# Shaping a helical minibinder against the Tdi1 immunity protein

A tryptophan sits among valine and isoleucine side chains on a helical stretch of the target, the T6SS immunity protein Tdi1 C-terminal domain-containing protein from Pseudomonadota. The starting 70-residue minibinder met this surface with its first and third helices. All structures and binding outcomes described here were computed, and none came from an assay.

Target sequence: MTTLTWSDIFIDASLLDTSGLLANWPKTMTGKMRALGCSAFGDLYFERQNGHIERLDLLEGGTHIIASDIEEFQIMMNSPEWQETNLLTEGMCLLKEKGVERGANQFYGFAPHPAFVGRIDWANAIALDANVWHSICAQILDGNE

Starting binder: MKKKKMTKEELTALAKKILSLLKDEDKPEELDEAVEELEEGAENGDPPYKQLFELVIEVIEGRRKFRRRR

A model of the two together, with the target as the first chain:
């Protein structure tokens, strides 16, 4: 049975060293924000001072507004279509079926990085230390839009 | 020198060291030594070593504008 629980696809910020993750992105992650959590692949969801919810994209770089406020974000997080788009639930099912497991302070990364290949290749997914994956992604992507 | 199989924790610490050294670029010999150590771990065959080494090399080549491998 390939059933995903919430903790499989979204990691609460209280379980992560979010200030350490943010330090990897000095050009992209500016201004005051409150970290909310990460996808299993390390994308960081956060609240801006104006209440907007944004996502830091580890595969393409940059941030995007996801919701106008936290209440809207919480509603969206219950949508299967939103979960597939933002948390990659079909890929998560594949990794779980293949026995590719992730530890508590890890994200799934990809070798080679999808920015160099132009696509996600799920056969290349590996669990990496959270900060290592963020540092790799930031060194490729931060400030290179 | 006798080759040593690294634990996952040692590999992670080595990767963190390399990535930090890349940011500062003021210790080129230390960076070269750390990269060589990671490469030796990758050649000894465990999949996490090889994949992580490939990622680190991609970062190095991207920062130094060296030719990428395909």
């Amino acid at each position: 049975m390939t059933t995903l629980t919430w903790s499989d696809i979204f990691i609460d910020a209280s379980l992560l060293d979010t200030s350490g993750l943010l330090a990897n992105w000095p050009k992209t992650m500016t201004g005051k924000m409150r970290a909310l959590g990460c996808s299993a692949f390390g994308d960081l969801y956060f609240e801006r001072q104006n209440g907007h919810i944004e996502r830091l994209d580890l595969l393409e770089g940059g941030t995007h507004i996801i919701a106008s406020d936290i209440e809207e974000f919480q509603i969206m997080m219950n949508s299967p279509e939103w979960q597939e788009t933002n948390l990659l639930t079909e890929g998560m099912c594949l990794l779980k079926e293949k026995g590719v497991e992730r530890g508590a302070n890890q994200f799934y990364g990809f070798a080679p990085h999808p920015a160099f290949v132009g696509r996600i290749d799920w056969a290349n997914a590996i669990a990496l230390d959270a900060n290592v994956w963020h540092s790799i992604c930031a060194q490729i992507l931060d400030g290179n839009e | 020198m006798k080759k040593k199989k690294m634990t996952k924790e040692e590999l992670t610490a080595l990767a963190k060291k390399i990535l930090s050294l890349l940011k500062d670029e003021d210790k080129p010999e230390e960076l070269d030594e750390a990269v060589e150590e990671l490469e030796e771990g990758a050649e000894n065959g465990d999949p996490p070593y090889k994949q992580l080494f490939e990622l680190v090399i991609e970062v190095i080549e991207g920062r130094r504008k060296f030719r990428r491998r395909r």

Residues numbered 100 or above belong to the target, and lower numbers to the binder unless stated otherwise. Each step was compared with the parent, the best design at that point.

## 1. Ala15, Lys16, Leu19 and Arg68

Ala15→Leu + Lys16→Trp + Leu19→Asn + Arg68→Tyr was predicted to leave the binder binding far less tightly. In the parent, all but Arg68 touched Val132, Lys16 formed a salt bridge with Asp129, and Leu19 also reached Ser135 and Ile136. The variant had no reliable pose, so neither its contacts nor the responsible replacement could be identified.

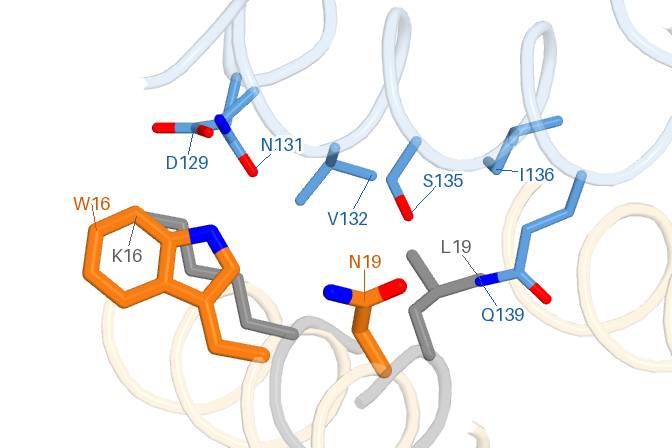
Leu19→Asn and Lys16→Trp, overlaid on the parent's pose near Asp129, Val132 and Ile136, with old side chains gray, new ones orange and target residues blue. In every panel, a dashed line is a polar contact in that particular model; the discussion ignores those that don't recur across predictions.

## 2. Leu19

The predicted effect of Leu19→Ile on binding was strongly unfavorable. Leucine had lain against Val132, Ser135 and Ile136, with a backbone hydrogen bond to Gln139; isoleucine gave no dependable pose. The two are equally large and similarly hydrophobic, which suggests that shape mattered, since isoleucine branches closer to the backbone.

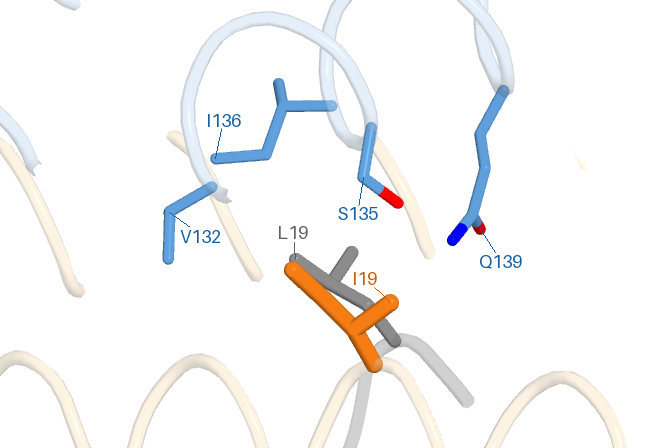
Leu19→Ile beside Val132, Ser135, Ile136 and Gln139.

## 3. Gln51

With Gln51→Met, the modelled binder appeared to bind more tightly. Methionine kept glutamine's contacts with Ala111 and Ile126 and added Asn124 and Ala125. A flexible, nonpolar chain plausibly suited this largely hydrophobic strand surface better than an amide. The variant became the parent.

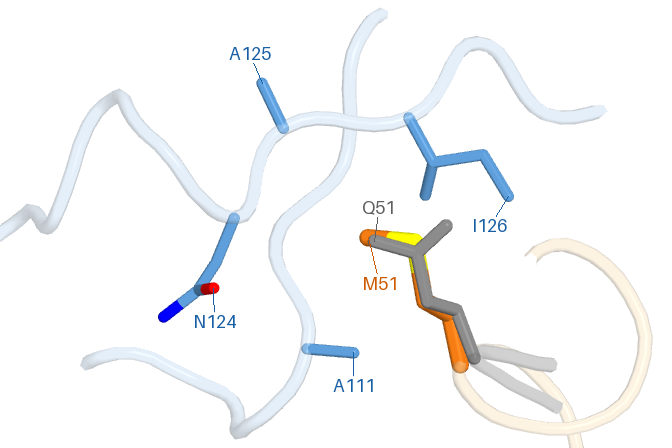
Gln51→Met beside Ala111, Asn124, Ala125 and Ile126.

## 4. Leu19 and Leu22

Leu19→Phe + Leu22→Phe was expected to loosen binding greatly. Leu19 had rested on the target helix, while Leu22 only grazed Gln139. The rings may have been too bulky, but no trustworthy pose emerged to show this.

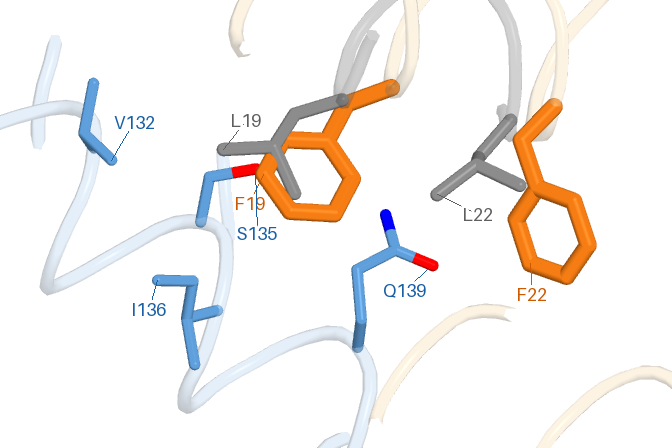
Leu19→Phe and Leu22→Phe near Val132, Ile136 and Gln139.

## 5. Lys8, Val59, Gly62 and Phe66

For Lys8→Tyr + Val59→Leu + Gly62→Phe + Phe66→Arg, the computed effect on binding was favorable. Three previously unengaged positions now reached the target. Tyr8 leaned on Gln106 and hydrogen-bonded to it and to the Asp129 backbone, Phe62 covered the hydrophobic Phe116 and Ile140, and Arg66 hydrogen-bonded to Asn144. Leu59 kept only Gln139, whereas valine had also touched Ile136 and Ile140. The interface had spread at both ends, although no single replacement could be credited. All four were carried forward.

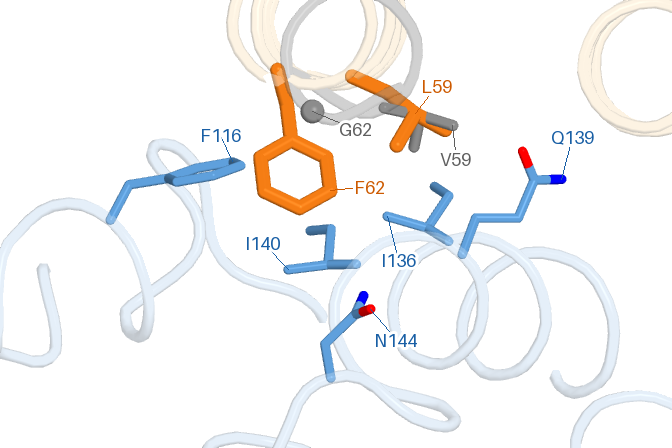
Val59→Leu and Gly62→Phe near Phe116, Ile136, Gln139 and Ile140.

## 6. Tyr8

With Tyr8→Asn, the binder appeared in the prediction to hold the target less tightly. Asparagine lost tyrosine's hydrogen bonds and its packing against Gln106. Although able to hydrogen-bond, it was probably too short to reach.

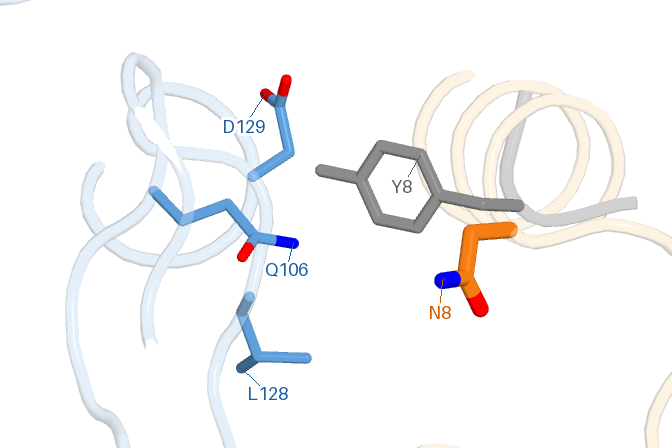
Tyr8→Asn near Gln106, Leu128 and Asp129.

## 7. Pro28 and Arg63

Pro28→Glu + Arg63→Val was predicted to tighten binding. Position 28 stayed clear of the target, and valine, like arginine, merely brushed Gln139, so their own contacts did not explain the gain. Elsewhere, Leu59 picked up Ile136 and Ile140, and Arg66 moved its hydrogen bond from Asn144 to the Gln139 backbone, perhaps reflecting a better seating of the third helix. Both replacements were kept.

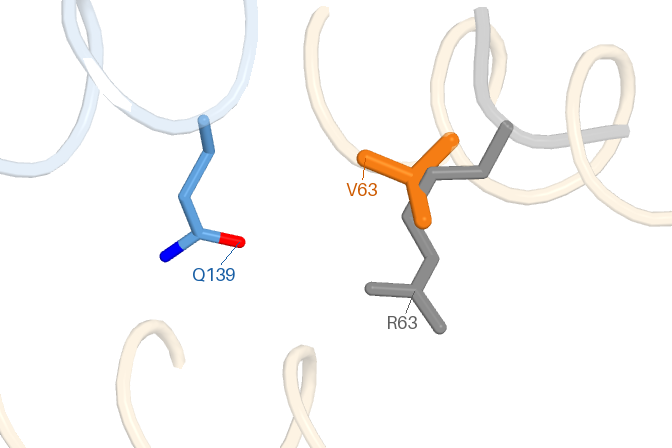
Arg63→Val beside Gln139.

## 8. Leu19, Lys23, Glu58 and Leu59

The modelled effect of Leu19→Ile + Lys23→Asn + Glu58→Leu + Leu59→Asn was very unfavorable. Ile19 lost Ile136 and the backbone bond to Gln139, and Asn23 scarcely reached Gln139, where lysine had rested. Leu58 largely withdrew from Pro112 and Phe116, while Asn59 gained a hydrogen bond to Gln139 but lost Ile140. The thinner packing probably outweighed that bond.

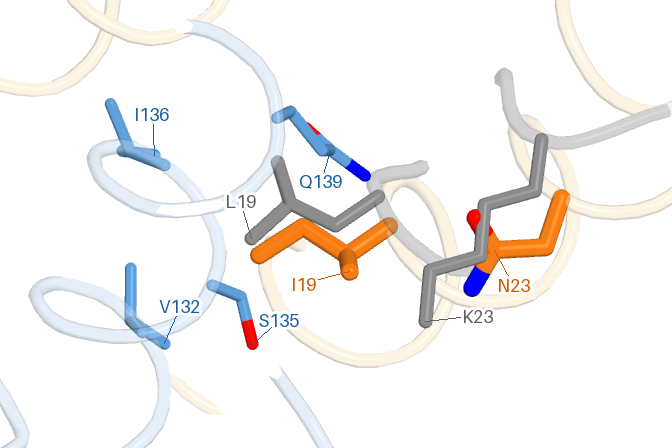
Leu19→Ile and Lys23→Asn near Val132, Ile136 and Gln139.

## 9. Lys23 and Phe62

With Lys23→Glu + Phe62→Ala, predicted binding was far weaker. Glu23 kept only a faint contact with Gln139, Ala62 retained Phe116 but not Ile140, and Leu19 slipped off Ser135. A methyl group presumably could not span the patch that the ring had covered, though either replacement may have contributed.

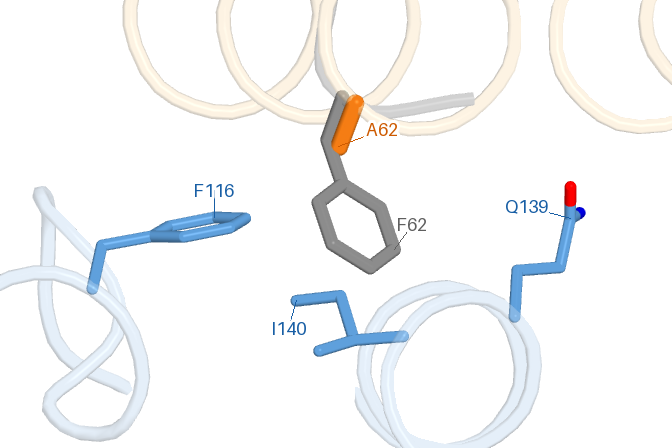
Phe62→Ala near Phe116, Gln139 and Ile140.

## 10. Lys16, Glu39, Pro47 and Pro48

Lys16→Leu + Glu39→Lys + Pro47→Glu + Pro48→Gln was computed to make binding tighter. Leu16 gave up the salt bridge with Asp129 and lay against Asn131 as well as Val132. Gln48 newly skimmed Val100, Ile126 and Ala127, while positions 39 and 47 stayed unengaged. The salt bridge was evidently dispensable here, and the gain may have come from nonpolar packing or from removing prolines at the start of the third helix. All four entered the parent.

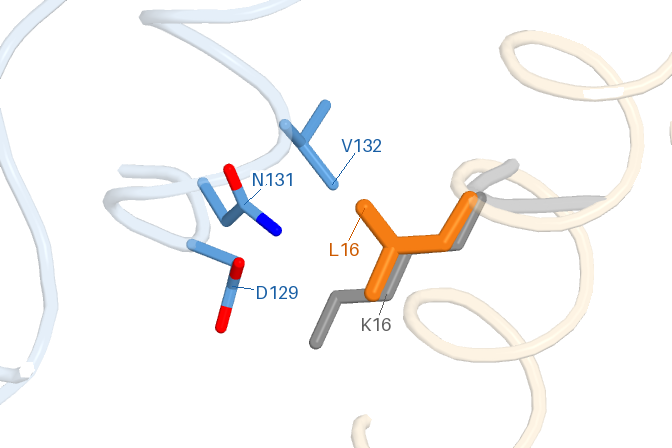
Lys16→Leu beside Asp129, Asn131 and Val132.

## 11. Tyr8 and Leu59

The expected effect of Tyr8→Arg + Leu59→Phe on binding was markedly unfavorable. Arg8 lost tyrosine's hydrogen bonds and hardly met Gln106. Phe59 kept leucine's partners, and Gln48 gained a bond to the Ala127 backbone, but Leu19 lost Ser135, Met51 lost Ala111 and Leu55 lost His113. The larger ring may have displaced its neighbors, compounding the loss of tyrosine.

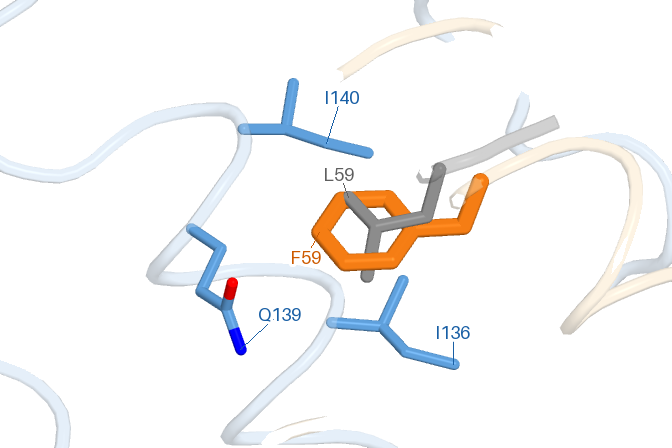
Leu59→Phe beside Ile136, Gln139 and Ile140.

## 12. Tyr8, Ala15, Leu52 and Glu58

With Tyr8→Gln + Ala15→Lys + Leu52→Met + Glu58→Asp, the modelled binder appeared to bind about as tightly. Gln8 left the target, the shorter Asp58 kept Phe116 but lost Pro112, and Met51 lost Ala111. In exchange, Lys15 formed a salt bridge with Asp129, Thr12 hydrogen-bonded to the same residue, and Met52 settled against Leu128. Gains and losses plausibly cancelled, and the parent was retained.

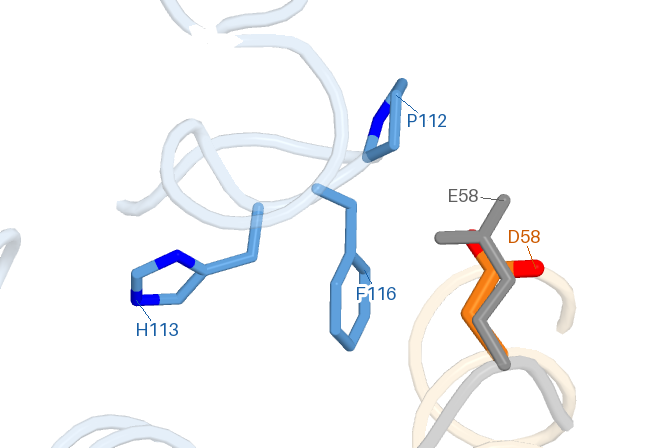
Glu58→Asp near Pro112, His113 and Phe116.

## 13. Leu16, Leu19, Phe62 and Arg66

Leu16→Tyr + Leu19→Phe + Phe62→Leu + Arg66→Val was predicted to leave binding much looser. Tyr16 added hydrogen bonds to Asp129 and Asn131, but Phe19 and Val66 both lacked their predecessors' bonds with Gln139. Leu62 no longer reached Phe116, and Leu59 lost Ile140. The new polar contacts apparently could not offset these losses.

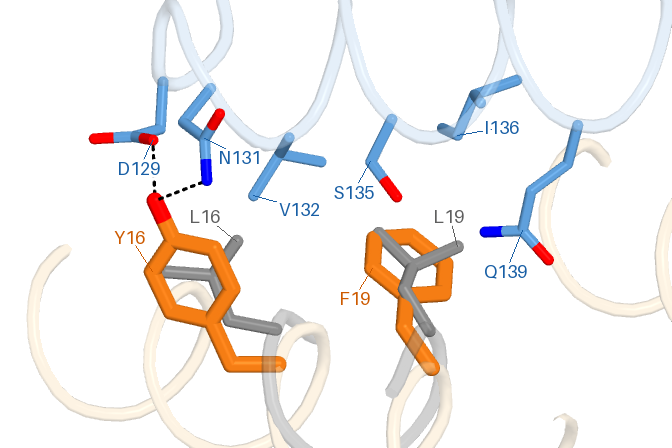
Leu19→Phe and Leu16→Tyr near Asp129, Asn131, Val132 and Ile136.

## 14. Glu58

The computed effect of Glu58→Gln on binding was essentially nil. Glutamine lay against Pro112 and Phe116 as glutamate had, suggesting that the contact did not depend on negative charge. The parent kept Glu58.

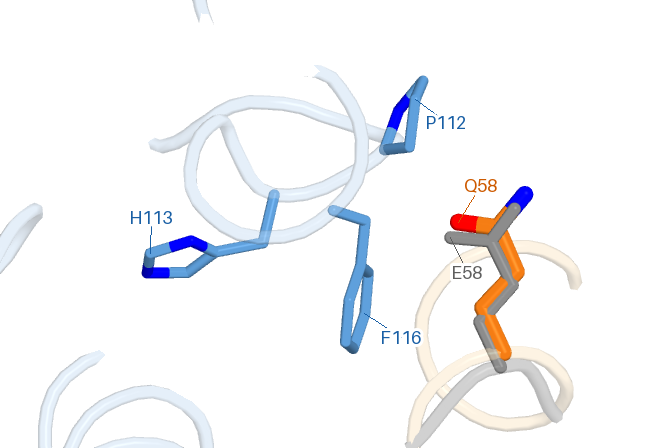
Glu58→Gln near Pro112, His113 and Phe116.

## 15. Leu19, Lys23, Leu55 and Arg66

With Leu19→Ile + Lys23→Ile + Leu55→Gln + Arg66→His, the modelled binder appeared to bind far less tightly. The pose shifted: Ile19 lost Val132, Ile23 only grazed Gln139, and His66 traded the backbone bond to Gln139 for contact with Phe116. Leu55 had nestled among Ala111, His113, Trp133 and Ile136, whereas Gln55 met only Ile126. An amide probably suited that mostly nonpolar pocket poorly, although Ile19 alone had already been damaging.

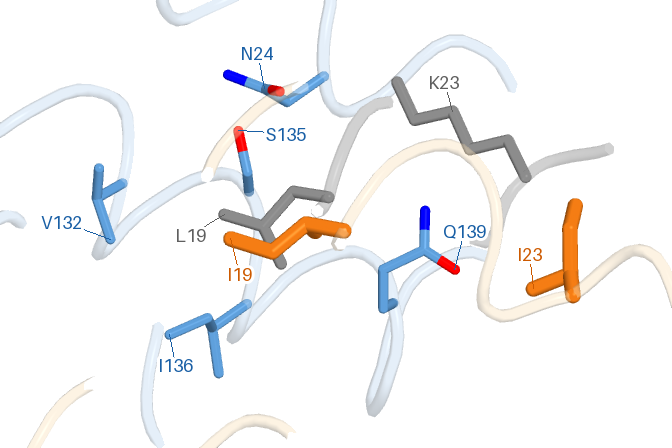
Leu19→Ile and Lys23→Ile near Val132, Ile136 and Gln139.

## 16. Lys23

Lys23→Ser was expected to weaken binding. Lysine had rested against Gln139, while serine made no lasting contact. Because Gln139 is uncharged, the lysine probably contributed through its long aliphatic stem.

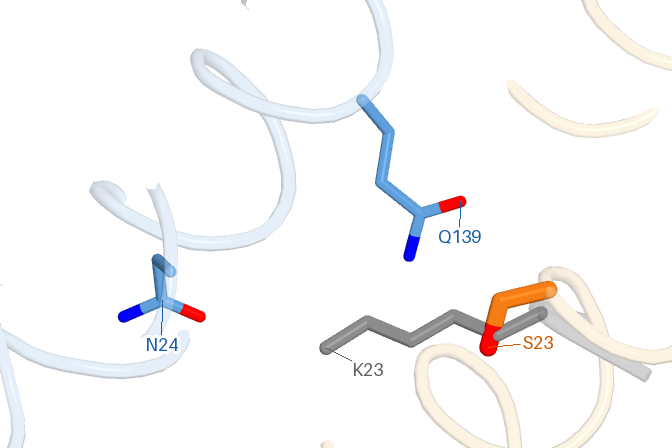
Lys23→Ser near the target's Asn24 and Gln139.

## What the predictions favor

The best design came from step 10 and combined the replacements of steps 3, 5, 7 and 10. Its predicted binding was far better than that of the starting binder, and its interface was modelled with confidence.

Final binder: MKKKKMTYEELTALALKILSLLKDEDKEEELDEAVEELKEGAENGDEQYKMLFELVIELIEFVRKRRRRR

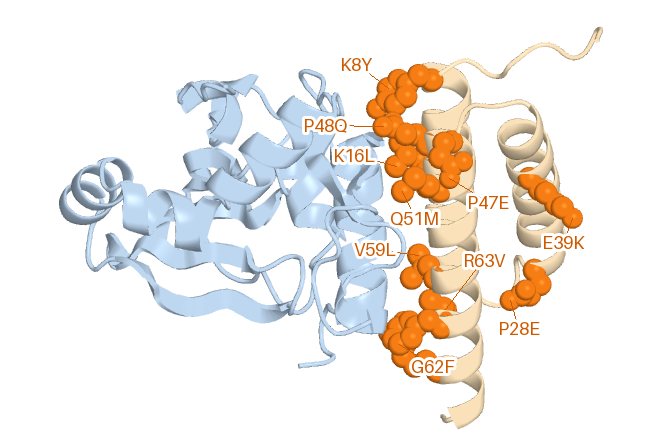
The final complex, with the target pale blue, the binder pale orange and side chains that differ from the start as orange spheres.

The predictions favored a hydrophobic center of closely fitted side chains: Leu19 against Val132 and Ile136, Leu55 against Trp133, and Leu59 against Ile136 and Ile140. Met51 extended it toward Ile126, Phe62 toward Phe116, and Leu16 toward Asn131. The support for Leu16, Leu55, Leu59 and Phe62 came only from combined replacements.

At the edges, the models preferred reach. Tyr8 supplied a ring and hydrogen bonds at Gln106 and Asp129, while Lys23 and Arg66 met Gln139. Position 58 accepted glutamate or glutamine, and a salt bridge with Asp129 was optional.

The clearest change to avoid was replacing Leu19, since every variant that did so had far weaker predicted binding, even with isoleucine alone. Short polar residues at positions 8 and 23 were also disfavored. With less certainty, so were polar residues at 55 and 59, a ring at 59, and a smaller side chain at 62.